Q: The target is the transcriptional regulator LsrR from Bacillota, possibly just one domain of it: MESLYDTNDARQAEWTKNVAGEVCTHFFDAEGKVVTPPFRDRIIAISLEDYMKIPVRIGVAGSLEKKDAIRAALKGGYVNVLITDLQTAKELL
The starting design is a 73-residue minibinder: MSNATYLGQFVLEDGTPVFIFKDGDTPYLVVADADAEEIDERTARPVTERTRRRAARIVKRRYGDDAPIADIN

Modelled complex:
Amino acid sequence: MESLYDTNDARQAEWTKNVAGEVCTHFFDAEGKVVTPPFRDRIIAISLEDYMKIPVRIGVAGSLEKKDAIRAALKGGYVNVLITDLQTAKELL
Amino acid sequence: MSNATYLGQFVLEDGTPVFIFKDGDTPYLVVADADAEEIDERTARPVTERTRRRAARIVKRRYGDDAPIADIN
């Protein structure tokens, strides 16, 4: 439930509740939808628009614990080549 | 179930098998354990920096040198 006090501070605490994963400082939820942190304009990184224009985007994740973040990243199209371990790959199928 | 489709495999110079899967229109690949002679569902290990670099070279050769590589967190 949102607080009635400083909305900027409250929003910073609340924004992580829906985050399933992150690639190149871009956060997304379990459905692959972008989650914009309140400090987005302070991030020094490629814009999401420019990143998504790159035709091949490689993601690396090396443990089964990241399965849900990997699924979200693939679902949102943030990566289209995955480097992972065999067991994690089998669980994604 | 998952709609990922197995597209094929190849073997790196050091014997590491690399598996290529497709989910929808987007290809992705898997780097298997370099010491595995066959797929064993009971074994898993983290991707190493060495296998990451080798897989990245093959992907970049196939898809272009400008492909960014990022951790998924």
Where do they meet?

A: The binder's third strand pairs with the target strand around Leu82 and Thr84, and its fourth with the strand around Ile58 and Val60. The binder's helix lies over target Val56, Ile58, Val60 and Ile83. Every structure and binding outcome here is a computational prediction, not a measurement.

Q: Is complex formation favoured or disfavoured by changing binder alanine 67 to glycine and isoleucine 69 to arginine?

A: Neither, as predicted, so the starting design remains the incumbent. Originally Ala67 rests against target Val56 and Ile58, and Ile69 against Ile58. The variant cannot be placed reliably, so its contacts are unknown and the tie says little.

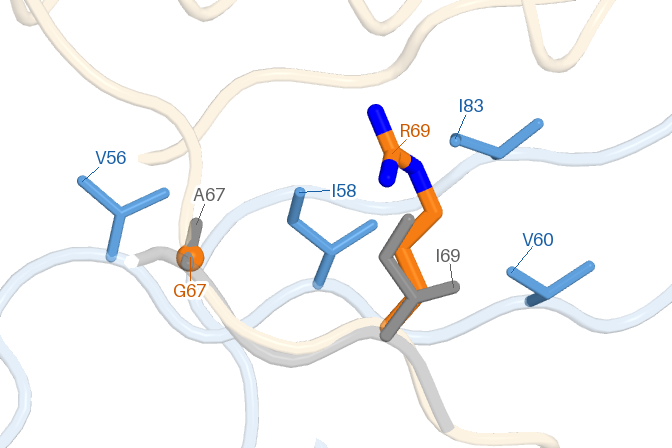
Alanine 67 to glycine and isoleucine 69 to arginine near target Val56, Ile58, Val60 and Ile83, with old side chains grey, new ones orange and target residues blue. Only one of the repeated predictions is pictured each time, with dashes for its possible hydrogen bonds; the description keeps to bonds found in a majority of the models.

Q: Is binding gained or reduced with leucine 29 to alanine and valine 30 to methionine?

A: Predicted binding is about unchanged, and the incumbent stays. Position 29 loses its contact with target Val81 but keeps its backbone hydrogen bond to Leu82. Met30 settles against target Leu82 and Ala89, which valine only grazes, so loss and gain may cancel.

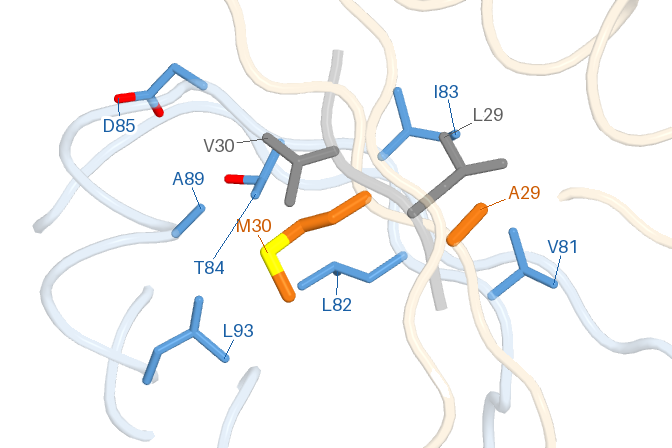
Leucine 29 to alanine and valine 30 to methionine beside target Val81, Leu82 and Ala89.

Q: Would tyrosine 63 to leucine be worth keeping for binding?

A: Not especially; predicted binding barely changes, and it is not kept. Both side chains reach from the binder's helix to target Val56, suggesting that this contact needs neither a ring nor a hydroxyl.

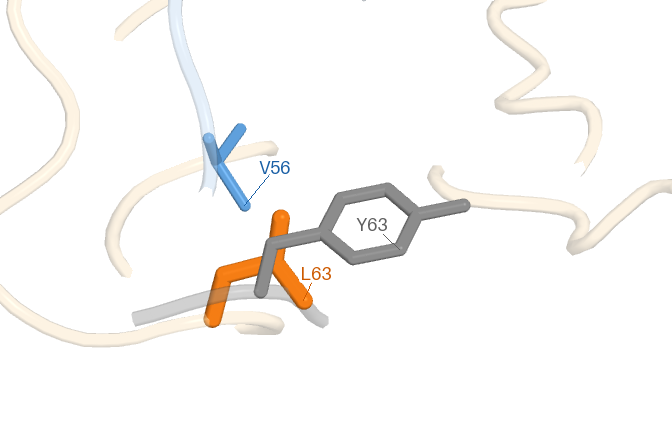
Tyrosine 63 to leucine beside target Val56.

Q: What is the verdict on phenylalanine 19 to tyrosine with valine 59 to threonine: tighter, looser or the same?

A: About the same in the model, so the incumbent stands. Tyr19 fails to hold phenylalanine's contact with target Leu86, while Thr59, shaped much like valine, still meets Ile58. The binder shifts and its Val47 leaves target Gly62, Ile83 and Thr84, without evident cost.

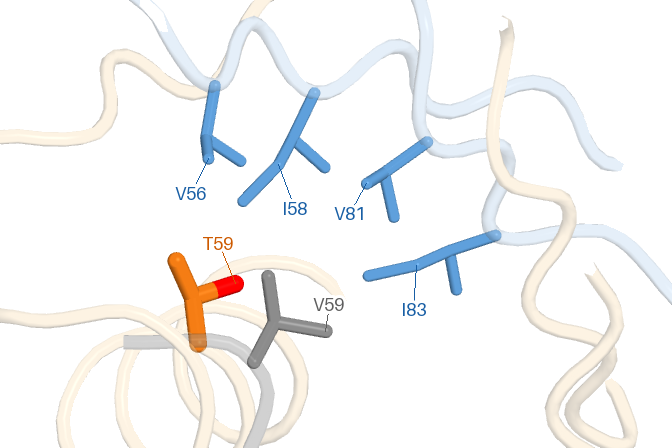
Valine 59 to threonine near target Val56, Ile58, Val81 and Ile83.

Q: Which way do threonine 43 to aspartate and arginine 52 to leucine shift affinity?

A: Upward, by prediction, and this variant becomes the incumbent. Arg52 lies against target Val60, whereas Leu52 packs against Ile83 and Thr84. Binder Val59 also reaches Ile83, and Val47 moves to target Asp85. Position 43 goes from brushing target Gln87 to no lasting contact. Leucine plausibly suits this largely nonpolar patch better than a charged residue, but the two mutations are not separated.

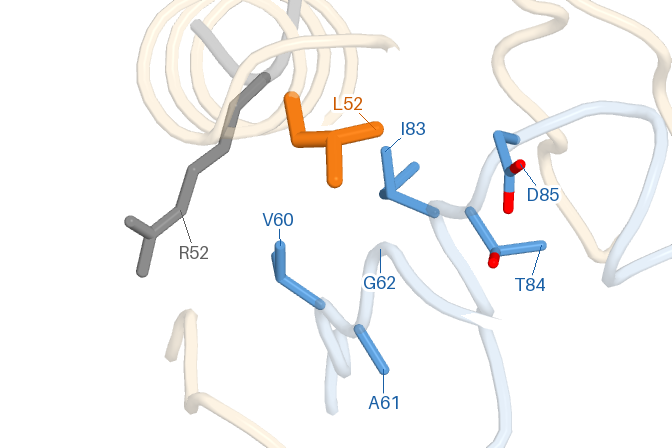
Arginine 52 to leucine near target Val60, Ile83 and Thr84.

Q: Do leucine 52 to glutamine and valine 59 to phenylalanine favour the complex?

A: They disfavour it in the prediction and are dropped. Gln52 keeps target Ile83 and Thr84 and adds a hydrogen bond to the Gly62 backbone. Phe59 trades target Ile83 for Val81, and binder Val47 loses Asp85. Either the polar amide or the bulky ring could be responsible.

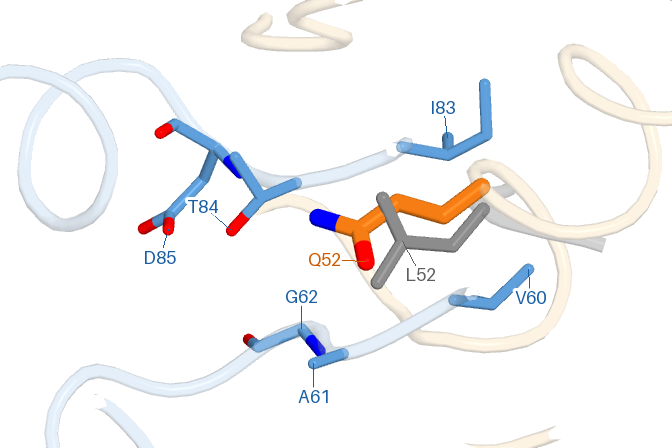
Leucine 52 to glutamine near target Gly62, Ile83 and Thr84.

Q: Does aspartate 23 to alanine gain or reduce binding?

A: Neither; predicted binding holds level, and the incumbent remains. This position on the binder's second strand makes no consistent target contact with either residue.

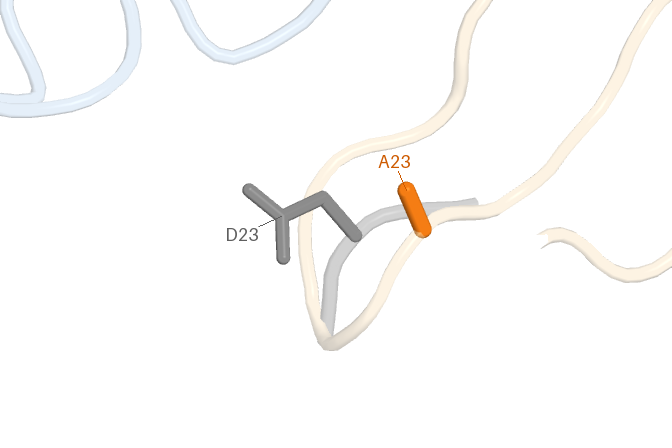
Aspartate 23 to alanine, with no target residue close enough to draw.

Q: Would leucine 52 to isoleucine be worth adopting?

A: No, predicted binding declines. Isoleucine keeps target Ile83 and touches Val60, but loses Thr84. The two residues are equally large and both nonpolar, so shape probably matters: isoleucine branches nearer the backbone and is also less comfortable in a helix.

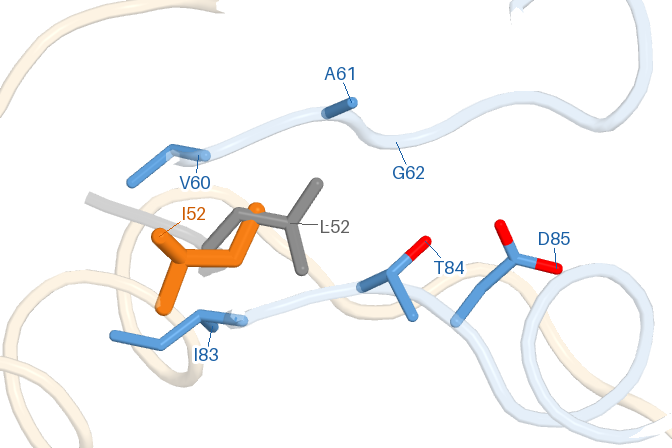
Leucine 52 to isoleucine near target Val60, Ile83 and Thr84.

Q: Tighter, looser or the same with proline 27 to isoleucine?

A: Much tighter, as modelled, making this the new incumbent. Pro27 only skims target Asn80 and Val81. Ile27 forms backbone hydrogen bonds with Asn80 and Leu82 and packs against Val81, while binder Tyr28 gains target Leu92 and Leu93. Proline has no backbone NH to donate, so replacing it probably lets the strand pairing extend.

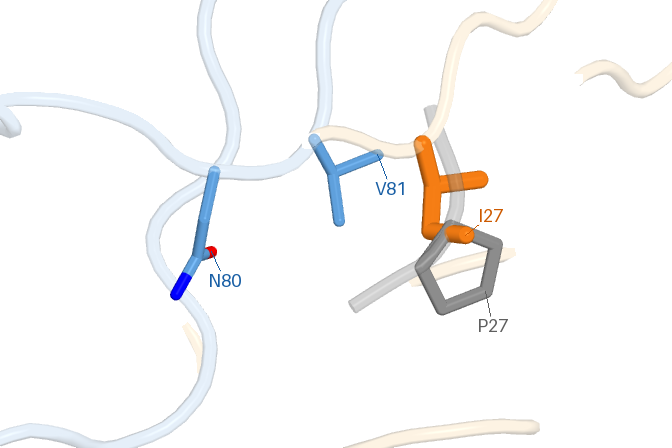
Proline 27 to isoleucine beside target Asn80 and Val81.

Q: In which direction does affinity move with alanine 56 to glycine and aspartate 66 to asparagine?

A: Downward, the model suggests, and neither is kept. Binder Ala56 sits against target Ile83, which glycine hardly reaches, and binder Val59 loses Ile58. Position 66 only grazes target Ile54 either way. The visible loss is mainly along the helix, though this pair alone cannot assign the cause.

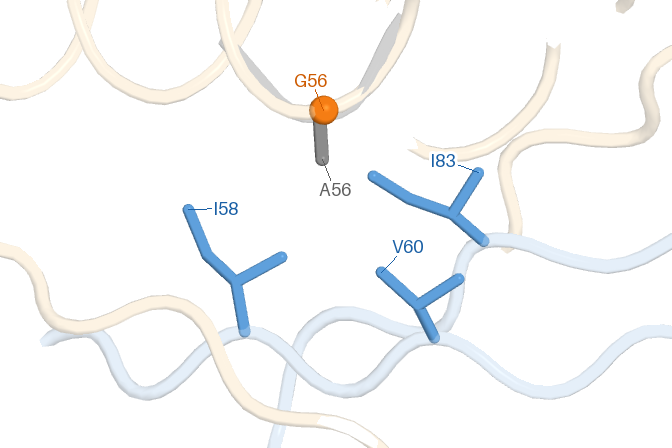
Alanine 56 to glycine near target Ile58, Val60 and Ile83.

Q: Is the complex favoured or disfavoured by tyrosine 28 to phenylalanine?

A: Neither, in the prediction, so tyrosine stays. Both rings nestle among target Leu74, Leu82, Leu92 and Leu93. The hydroxyl appears to add little in this leucine cluster.

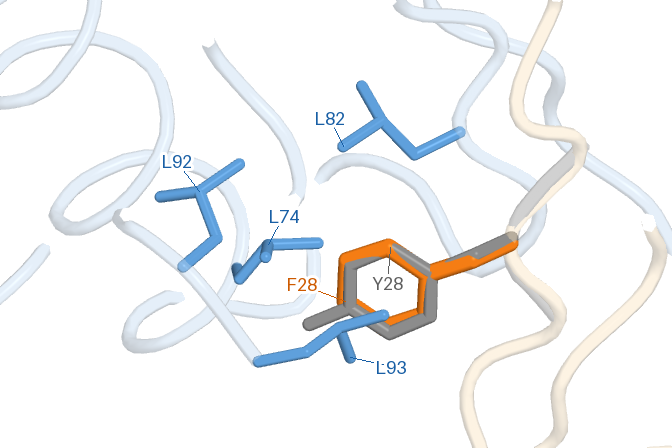
Tyrosine 28 to phenylalanine among target Leu74, Leu82, Leu92 and Leu93.

Q: Is binding gained or reduced with isoleucine 69 to lysine?

A: Greatly reduced, by prediction, so the incumbent holds. Lys69 still touches target Ile58 and adds Val60, but binder Ala56 loses Ile83 and Val59 moves from Ile58 to Ile83. A charge among these nonpolar residues may be costly and unsettle the helix. The earlier arginine variant ties, but its uncertain placement and second mutation make it weak evidence either way.

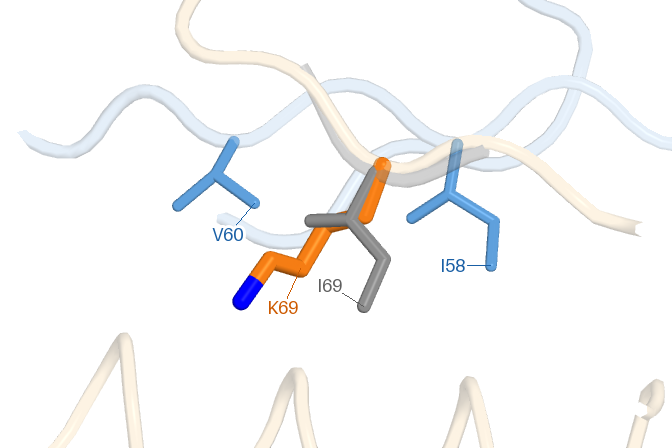
Isoleucine 69 to lysine beside target Ile58 and Val60.

Q: Would alanine 56 to glycine be worth keeping on its own?

A: No, modelled binding falls. The contact with target Ile83 again fades, and binder Val59 again loses Ile58, so the mutation at 66 is not needed for a decline. Alanine's methyl probably both fills space and steadies the helix.

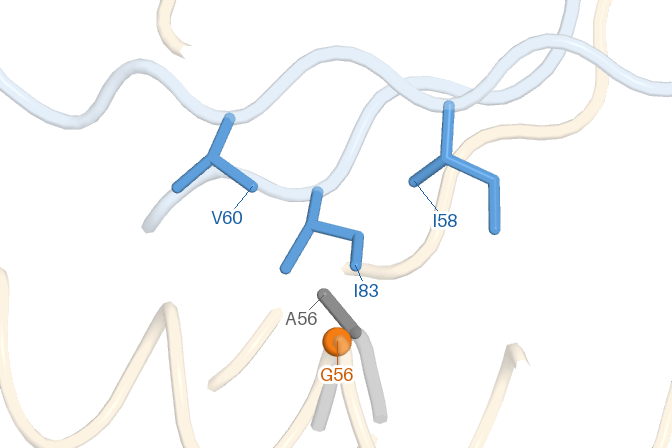
Alanine 56 to glycine alone, near target Ile58, Val60 and Ile83.

Q: What is the verdict on valine 30 to proline with leucine 52 to alanine?

A: Looser in the prediction, and both are discarded. Pro30 retains valine's contacts with target Leu86 and Ala89. In this incumbent Leu52 covers target Val60, Ile83 and Thr84, but alanine reaches only Val60. The lost packing could explain it, as could a proline distorting the strand.

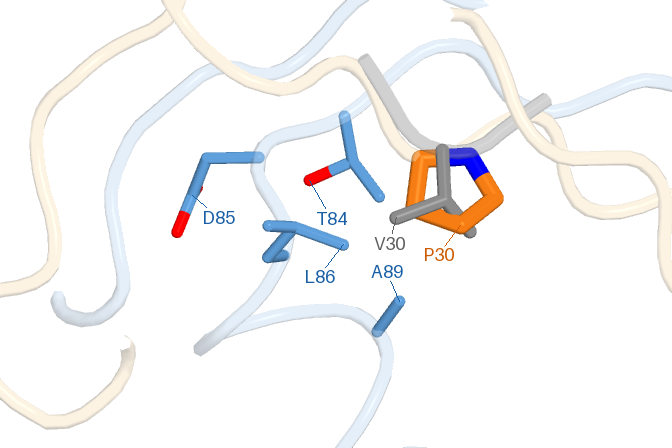
Valine 30 to proline near target Thr84, Leu86 and Ala89.

Q: Which way does affinity go with glutamate 41 to leucine and isoleucine 72 to methionine?

A: Predicted affinity drops, so the incumbent stays. Leu41 finds target Leu86, where glutamate has no stable contact. Met72 keeps its backbone bonds but exchanges target Val23, Ala69 and Ala73 for Val60, Val79 and Leu82, and binder Asn73 loses its hydrogen bond to target Lys66. The pocket may prefer compact isoleucine, though neither mutation is tested alone.

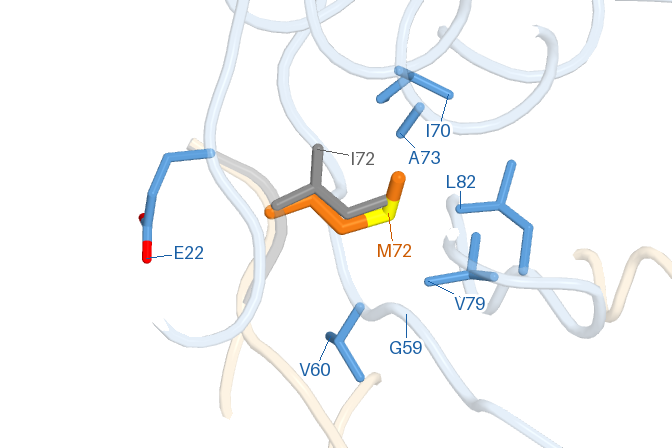
Isoleucine 72 to methionine among target Val60, Ile70, Ala73, Val79 and Leu82.

Q: Does aspartate 71 to glutamate favour complex formation?

A: It is predicted to disfavour it, and aspartate stays. Asp71 lightly touches target Glu22, Val23 and Val60, while the longer glutamate forms a salt bridge with target Lys66. That apparent gain leaves the decline unexplained by the contacts.

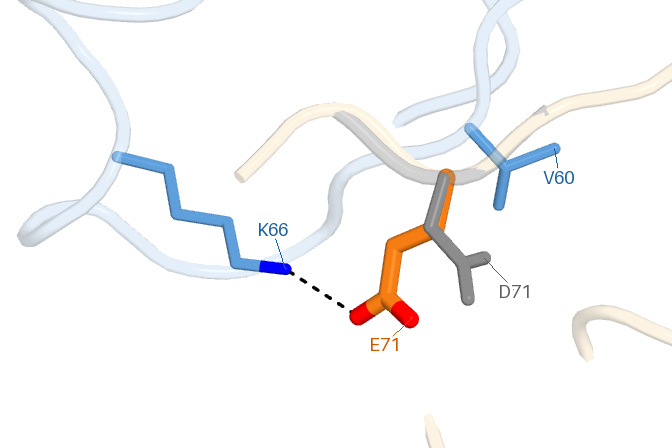
Aspartate 71 to glutamate near target Val60 and Lys66.

Q: Is binding gained or reduced with proline 68 to leucine?

A: Gained, as computed, and this variant becomes the incumbent. Leucine gives up proline's contact with target Arg57 but keeps Tyr51, Ile54 and the backbone bond to Ile58, and adds one to Val56. Binder Asp66 now also bonds to the Val56 backbone and rests against target Pro55. As at position 27, a freed backbone NH probably lengthens the strand pairing.

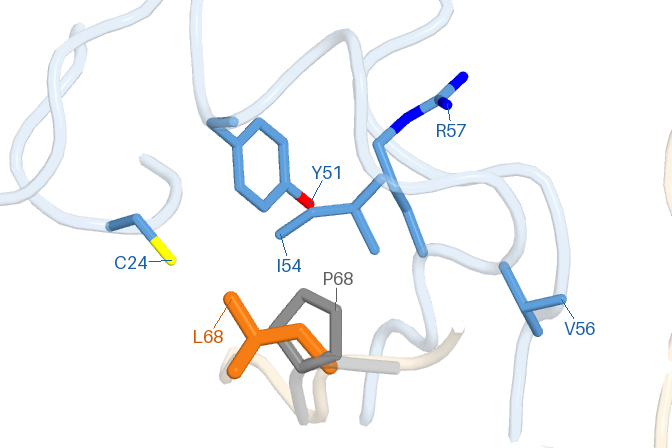
Proline 68 to leucine near target Tyr51, Ile54, Val56 and Arg57.

Q: Would serine 2 to phenylalanine be worth keeping?

A: Not especially; expected binding hardly moves, so serine stays. Ser2 just brushes target Leu93, whereas the ring lies against Lys90 and Leu93. Extra contact from a possibly mobile chain end may count for little.

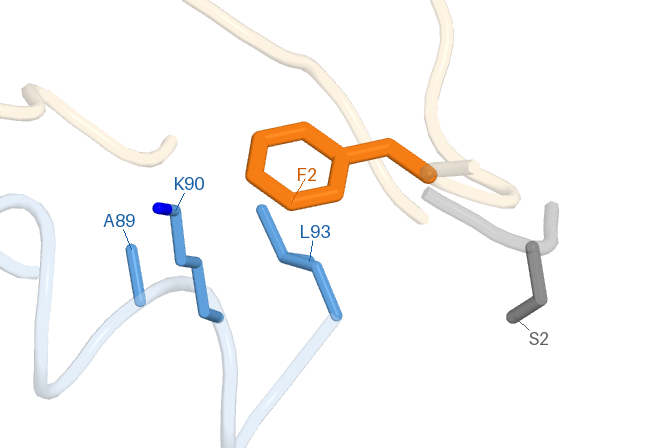
Serine 2 to phenylalanine near target Ala89, Lys90 and Leu93.

Q: Which design is best overall?

A: The incumbent carrying proline 27 to isoleucine, threonine 43 to aspartate, arginine 52 to leucine and proline 68 to leucine. Its interface is confidently modelled, and its predicted binding is far better than the starting design's. Its sequence is: MSNATYLGQFVLEDGTPVFIFKDGDTIYLVVADADAEEIDERDARPVTERTLRRAARIVKRRYGDDALIADIN

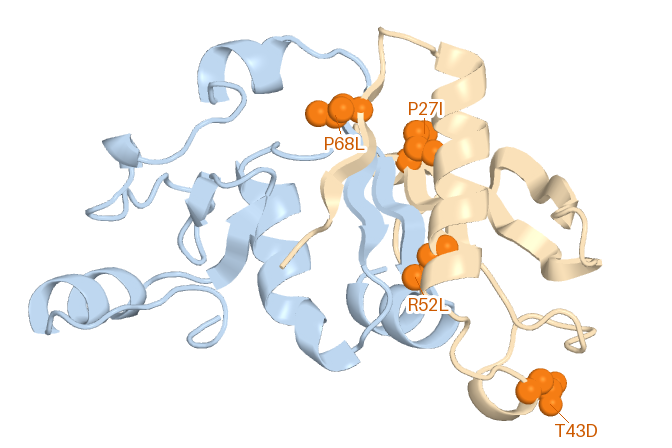
The final complex, with the target pale blue, the binder pale orange and side chains that differ from the start as orange spheres.

Q: What does this target want from a binder?

A: The predictions favour two well-paired strands. Binder positions 27, 29 and 31 bond to the backbone of target Asn80, Leu82 and Thr84, while 66, 68, 70 and 72 bond to target Val56, Ile58 and Val60. Isoleucine at 27 and leucine at 68 both outperform proline.

Around those strands, they favour nonpolar side chains that fit: either tyrosine or phenylalanine at 28 in the target's leucine cluster, leucine at 52 over target Val60, Ile83 and Thr84, alanine at 56, isoleucine at 69 against target Ile58, and probably isoleucine at 72. Position 63 appears to accept tyrosine or leucine.

They argue against proline where a strand needs its NH, isoleucine at 52, glycine at 56, lysine at 69 and glutamate at 71. An added salt bridge or peripheral contact does not by itself improve predicted binding.